The target is the type III-B CRISPR module-associated protein Cmr5 from Bacteroidota.

Target sequence: MKSIAQARAKFAWECASKYNSLETDSEEDKKRKKKAKDEYSAIVDKVPTYIKTNGLLNTLAFLYSKKGSGKNGEVLKNIREWLTHSEYGLLSLNPNTDEQLMTHLTTSATAKDLIQCTTEVLALFNWLRRFAKSE

Starting minibinder: KKKKLSKKKQKAADKLLKKAKKGLKKFKKAFKDFNADDDDDDLSEEEYDEMAREAFLLALRFDIRMLAQENGFDAEEEEAAYEIMRRALS

Predicted starting complex, target first:
């Protein structure tokens, strides 16, 4: 049986490594992927600080409001997919969408639920920040 | 037909509203700072402020529900409190 700690690290790696270059990529593709990874890393690097200073809901609202811009939407999706993970998820959303995530957290979640989600997202971002900076 | 809040419940809602007014100013600044590296968007200052207000109101729903639970609001009273906040923060 895998632990949640192992699953969390694996999930973070899968999210960040999609932007890693392959040795077989052209020089142009390597530049493009590095730009994408730098954009992703910039968002990921901000999220824990904003959660600690503004709370999880406000930080999710920041990402949600501009989800079509840069990598905001991808980072929001990563958070949602981890929180709704089939084995270790704290939430069950139907449908599993960004809109339903925001609705659930604001209208249905308890204060205890929100604290648990906040702790788990911060734990995820400890790995995600590392992997988003490295290849 | 609107549901009226009791005097005690109205005072609790007003207390949250005072905090929310200060919080919205901080939220607008934090929202712009969070998105400061998005050089390619075409959003005006007014559009940024409107997006921030809408996002703040969405998150404020949680705080209003906590207020309602602590003060014994029913669903109609909770919605009345939200409408008070929405109007005051527009």
């Amino acid at each position: 049986m895998k632990s949640i700690a192992q699953a969390r690290a694996k999930f973070a790696w899968e999210c960040a490594s999609k932007y890693n270059s392959l040795e077989t990529d052209s020089e142009e593709d390597k530049k493009r992927k590095k730009k994408a990874k730098d954009e992703y890393s910039a968002i990921v690097d901000k999220v824990p600080t904003y959660i600690k200073t503004n709370g999880l809901l406000n930080t999710l609202a920041f990402l949600y409001s501009k989800k079509g811009s840069g990598k905001n939407g991808e980072v929001l999706k990563n958070i949602r997919e981890w929180l709704t993970h089939s084995e270790y998820g704290l939430l069950s959303l139907n449908p599993n969408t960004d809109e339903q995530l925001m609705t659930h957290l604001t209208t249905s979640a308890t204060a205890k639920d929100l604290i648990q989600c906040t702790t788990e997202v911060l734990a995820l971002f400890n790995w995600l920040r590392r992997f988003a900076k490295s290849e | 037909k609107k549901k009226k809040l009791s005097k005690k419940k109205q005072k609790a809602a007003d207390k949250l509203l005072k905090k929310a007014k200060k919080g919205l100013k901080k939220f607008k600044k934090a929202f712009k700072d969070f998105n400061a590296d998005d050089d390619d968007d075409d959003l005006s200052e007014e559009e940024y402020d409107e997006m921030a207000r809408e996002a703040f109101l969405l998150a404020l729903r949680f705080d209003i529900r906590m207020l309602a639970q602590e003060n014994g609001f029913d669903a109609e009273e909770e919605e009345a409190a939200y409408e008070i906040m929405r109007r005051a923060l527009s």

All structures and binding effects described here come from computation rather than measurement.

The first candidate, F62H in the binder's second helix, is favored by the calculation and becomes the incumbent. The phenylalanine packs against target L57, T110, A111 and L114. Histidine keeps L57 and L114, trades the others for T106, and hydrogen bonds with the backbone of target T106 and A109. Binder F34 also reaches target V47, while binder R65 loses its contacts with T106, S108 and A109. A ring that can both pack and hydrogen bond plausibly suits this mix of aliphatic side chains and accessible backbone.

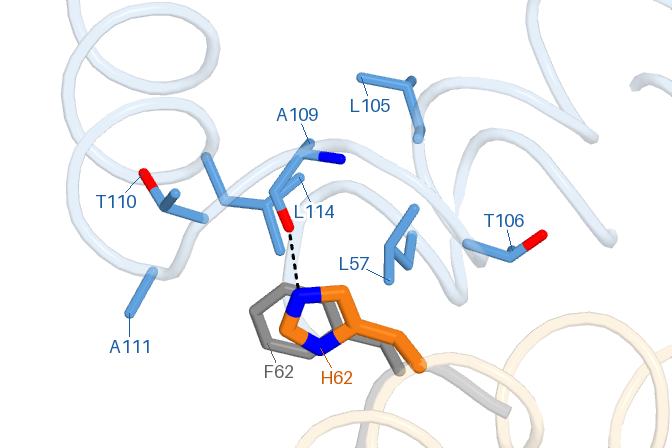
F62H near target L57, T106, A109 and L114, with the old side chain gray, the new one orange and the target's residues blue. Dashes in these pictures mark polar contacts in a single prediction; a bond that most other predictions lack is treated as absent in the text.

D38E, in the loop between the binder's first two helices, is much less likely to bind, by the model. Like the aspartate, glutamate forms a salt bridge with target K66 and a hydrogen bond to S69, and it adds one to N72. These contacts do not explain the drop, though the longer side chain may fit the loop less comfortably.

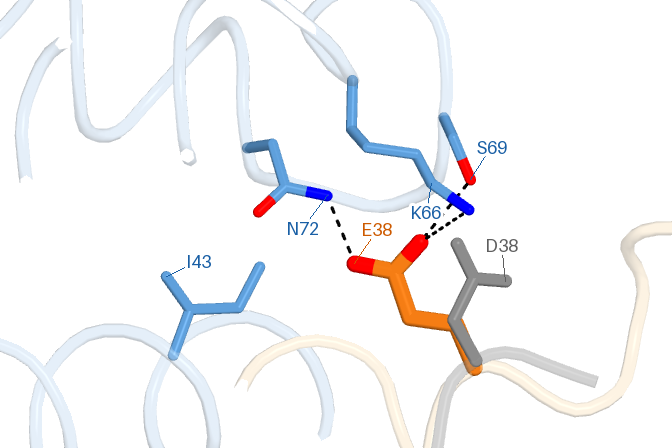
D38E with target I43, K66, S69 and N72.

With E45D, the calculation shows no real preference, and the incumbent stays. Neither acid makes steady contact with the target from this position in the second helix, and the charge is unchanged.

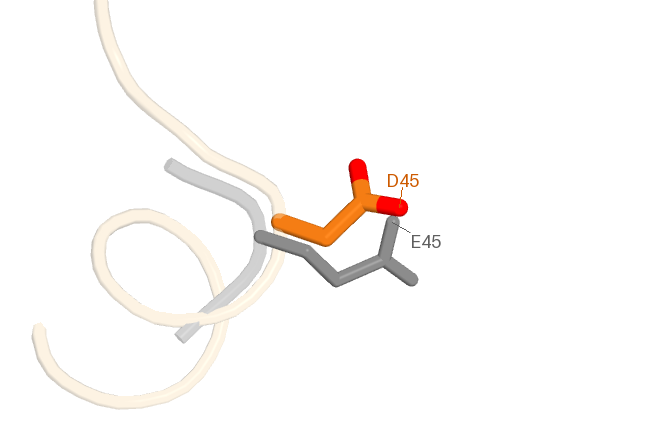
E45D, with no target residue close enough to be drawn.

K26R+F31R, both in the first helix, is strongly disfavored by the calculation. R26 only grazes target N54, where the lysine had no lasting contact. F31 lies against target F62, S65 and K66, and arginine retains only F62. Neighboring contacts shift too: binder F27 and A30 pick up target Y50, but A30 leaves target F62, and binder F34 loses L63 and its backbone hydrogen bond to Y50. Putting a charge into this aromatic cluster is a likely cause, although neither substitution is tried alone.

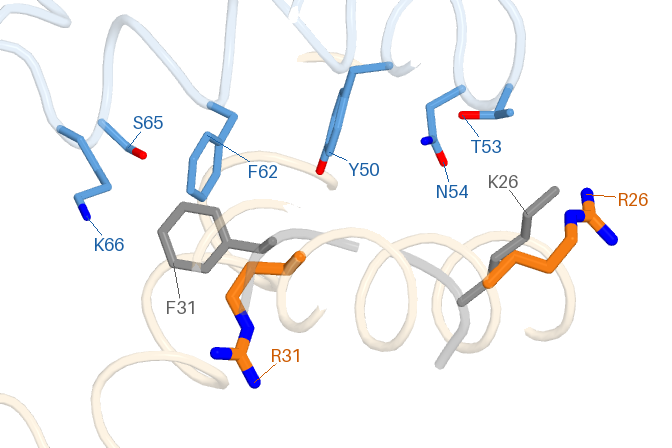
K26R+F31R with target Y50, N54, F62, S65 and K66.

The model makes the loop substitution L43I much less likely to bind. Either side chain merely brushes target K66. Elsewhere, binder F34 loses target V47 and binder A59 gains N58, small changes that hardly account for the result. Isoleucine branches closer to the backbone and might alter the loop's shape.

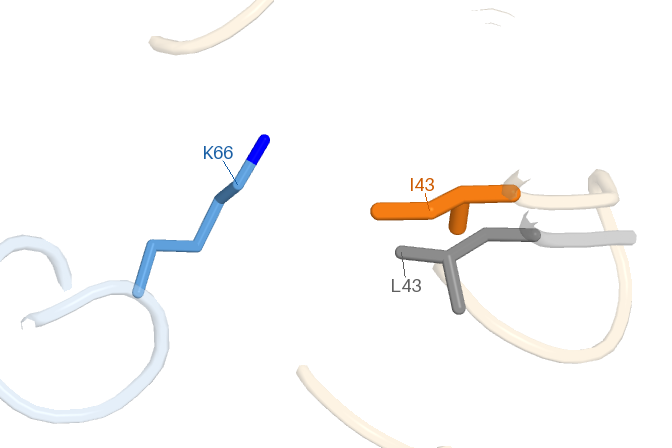
L43I beside target K66.

R65H+E83Q is more likely to bind, by the model, and both substitutions are carried forward. In the second helix, H65 does what the arginine does, packing on target T107 and hydrogen bonding to its backbone. Position 83, in the third helix, has no steady target contact as either residue. The contacts therefore leave the gain unexplained, and it cannot be assigned to one substitution.

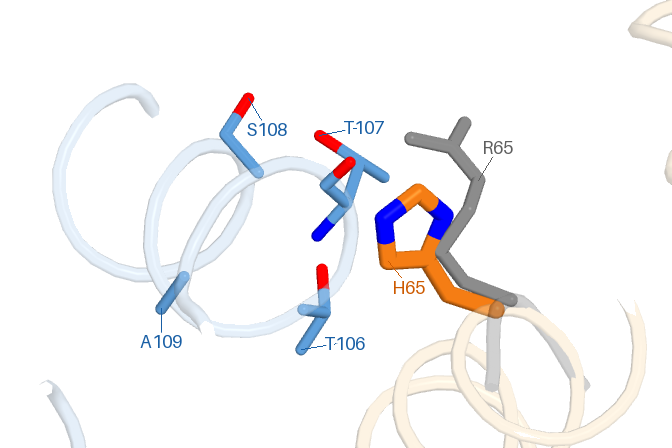
R65H with target T106, T107, S108 and A109.

D38E, tried on this new incumbent, is again heavily disfavored by the calculation. The salt bridge to target K66 survives, but the hydrogen bond moves from S69 to N72. Since the earlier glutamate kept S69 and also fared badly, losing that bond cannot be the whole reason. Side-chain length is the common factor, which suggests that the right charge is not enough here.

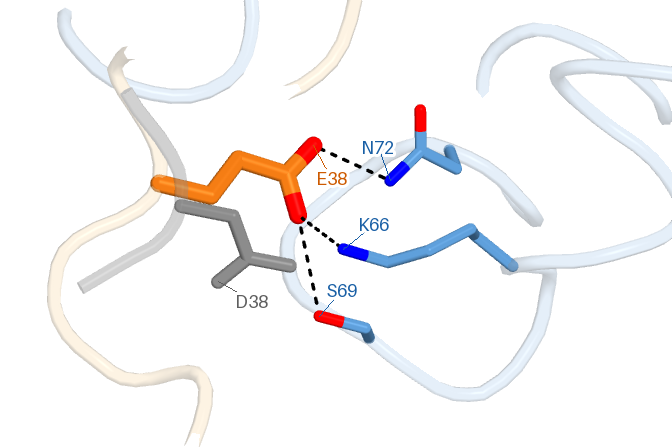
D38E with target K66, S69 and N72.

D41A leaves the binder far less likely to bind, by the model. The loop aspartate forms a salt bridge with target K66, whereas alanine makes no steady contact. A new hydrogen bond from binder D40 to target S69 evidently does not compensate. As a lone substitution, this is good evidence that the D41 carboxylate matters even with D38 also paired to the lysine.

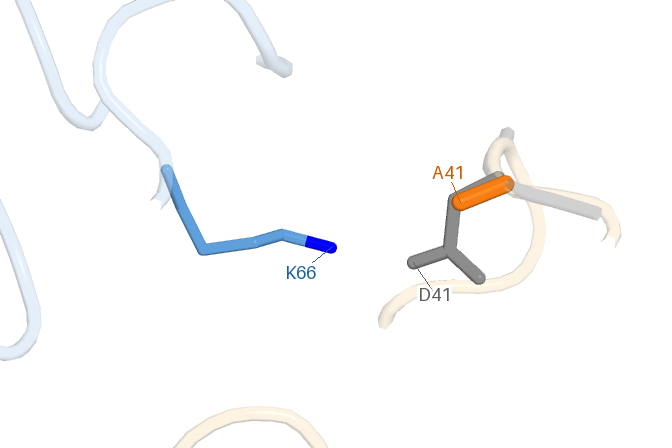
D41A near target K66.

The calculation disfavors H65T. Threonine still packs on target T107, but its hydrogen bond goes to the backbone of T106 instead of T107, and binder R61 now also touches T107. With so little lost, the reason is uncertain. A short, β-branched residue may cover this spot less well, and it is generally less suited to a helix.

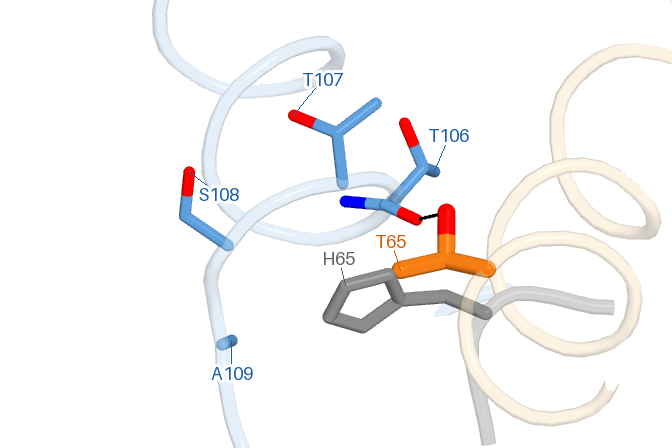
H65T with target T106, T107, S108 and A109.

For D38N+M51E, the model gives a much lower likelihood of binding. Neutral asparagine gives up the salt bridge to target K66 and the hydrogen bond to S69, leaving only glancing contact with I43, S69 and N72. In the second helix, E51 replaces methionine's packing on K66 with a salt bridge. Moving the acid to this position apparently does not reproduce the original arrangement, though either substitution could be responsible.

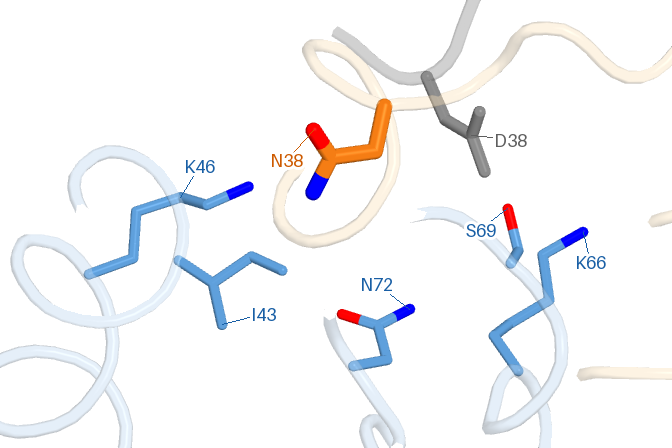
D38N with target I43, K46, K66, S69 and N72.

M66P is sharply disfavored by the calculation, which cannot place the binder on the target with confidence. The methionine has no steady target contact, but it sits in the second helix, directly after H65. Proline lacks the amide hydrogen that a helix needs and restricts the backbone, so it probably distorts the segment presenting binder H62 and H65.

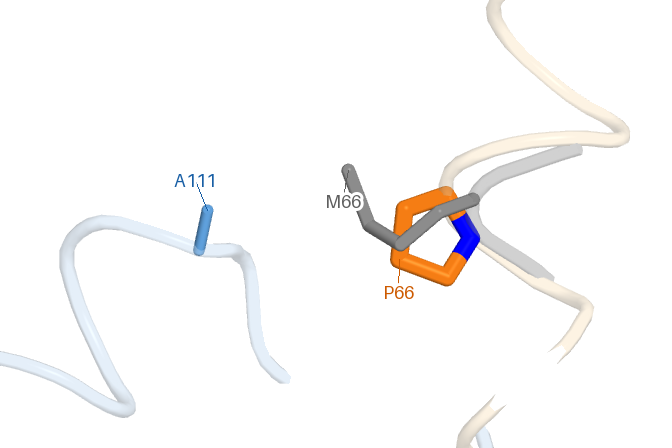
M66P near target A111, with the variant laid onto the earlier design's pose.

N35H, in the first helix, is favored by the calculation and joins the incumbent. Histidine preserves the asparagine's packing on target K66 and adds a hydrogen bond to the backbone of target F62. That bond is the likely benefit, providing a polar anchor beside the aromatic cluster.

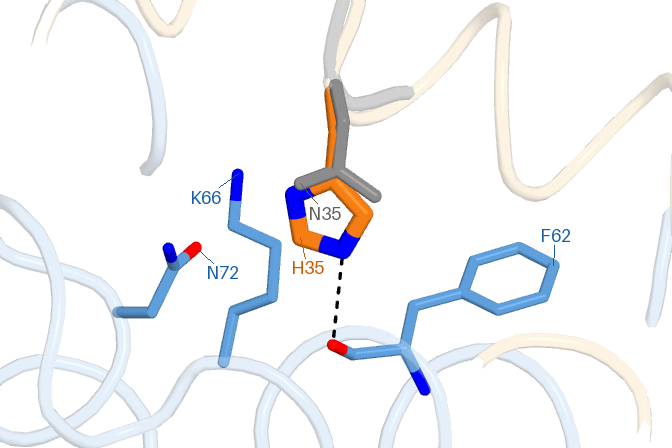
N35H with target F62, K66 and N72.

By the model, D33Y+D41N is far less likely to bind. In the first helix, tyrosine only skims target Y50, as the aspartate does. N41 loses the salt bridge to target K66. The hydrogen bonds from binder D38 to target S69 and from binder H62 to the L105 backbone also disappear, as does a like-charge approach between binder D40 and target E39. The result agrees with D41A in pointing to a need for charge at 41, although D33Y may contribute.

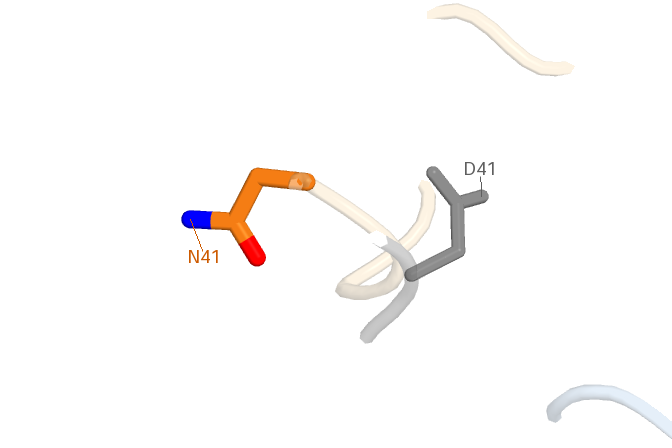
D41N, with the old binder laid onto the new pose and no target residue close enough to be drawn.

The calculation strongly disfavors A55Q and finds no reliable bound arrangement for it. A55 packs from the second helix directly against target A61. Facing alanines let helices approach closely, so there is probably no room for glutamine, although the uncertain structure cannot confirm a clash.

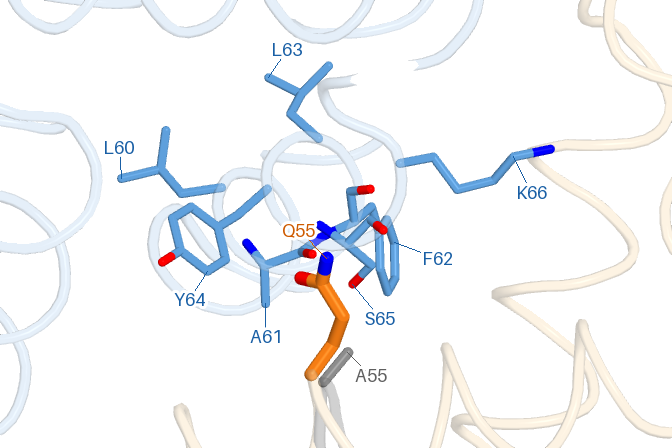
A55Q near target L60 through K66, with the variant laid onto the earlier design's pose.

Y48I is about as likely to bind as the incumbent, by the model, and is not carried forward. The tyrosine, in the second helix, hydrogen bonds to target K66, while isoleucine has no steady contact. Binder H62 also loses its bond to the target L105 backbone. Both bonds appear dispensable, so the partners of K66 are not equally important.

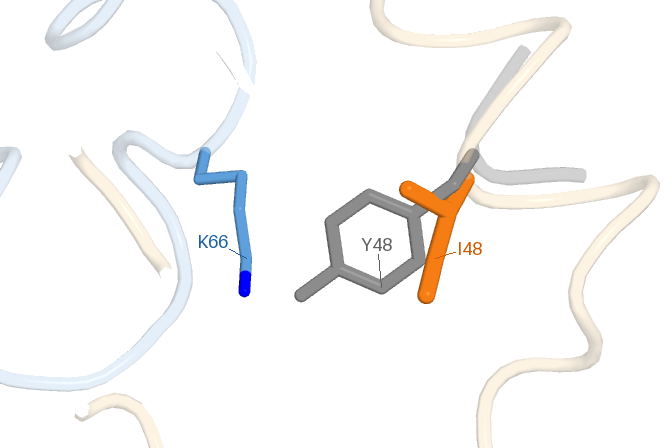
Y48I near target K66.

Y48D+H62M is heavily disfavored by the calculation. D48 turns the hydrogen bond to target K66 into a salt bridge, but binder D38 loses its own, suggesting competition for the lysine. M62 keeps the packing on target L57, T106 and L114 without the hydrogen bonds to the L105 and T106 backbone, and binder A59 gains contact with L57. The displaced salt bridge, the missing histidine bonds or both could underlie the decline.

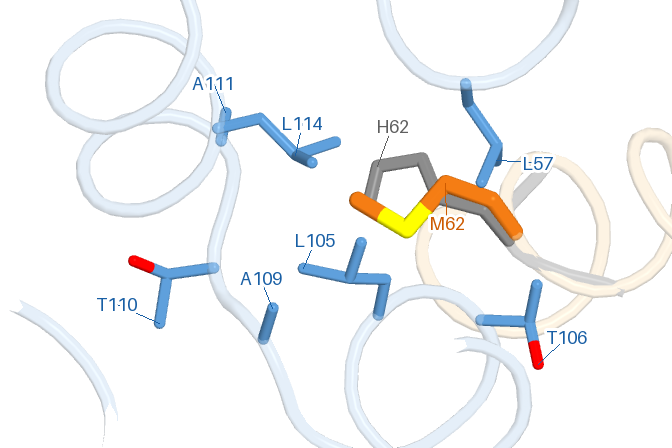
H62M with target L57, L105, T106 and L114 among the residues drawn.

The best design overall carries N35H+F62H+R65H+E83Q. It is strongly favored over the start by the calculation, and its predicted interface is confident.

Final minibinder: KKKKLSKKKQKAADKLLKKAKKGLKKFKKAFKDFHADDDDDDLSEEEYDEMAREAFLLALRHDIHMLAQENGFDAEEEEAAYQIMRRALS

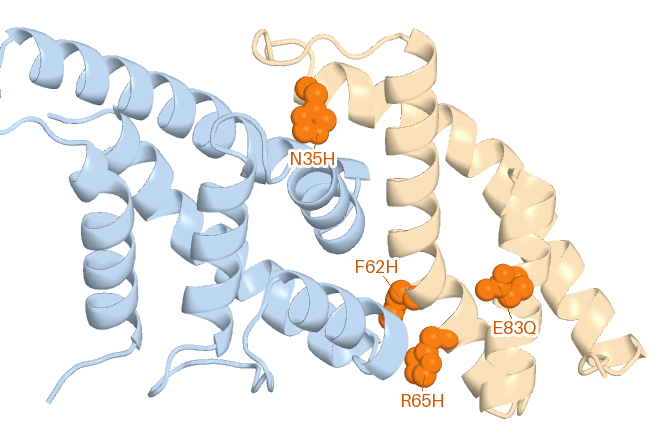
The whole final complex, with the target pale blue, the binder pale orange and the side chains that differ from the start as orange spheres.

For this target, the predictions favor an aromatic face on the binder's first helix. Binder F27, F31 and F34, with A30, gather around target F62, and F34 extends to K46, V47, Y50 and L63. Only F31 is substituted, in a paired change, so this advice rests mostly on the modelled contacts. Alongside, histidine is preferred to asparagine at binder 35, where it reaches the target backbone.

Around target K66, the predictions favor aspartates at binder 38 and 41, with leucine retained at 43. Lengthening 38 or removing the acid at 41 is costly, and the candidates that place an acid at 48 or 51 fare poorly, albeit with other substitutions present. Binder 45 tolerates aspartate and 48 tolerates isoleucine, without gain.

On the second helix, they favor a small residue at 55 against target A61, and a side chain at 62 that both packs on target L57 and L114 and hydrogen bonds to the backbone near T106, as histidine does. Histidine is also preferred to threonine at 65, against target T107. The changes to avoid are bulk at 55, proline at 66 and probably charge within the aromatic cluster.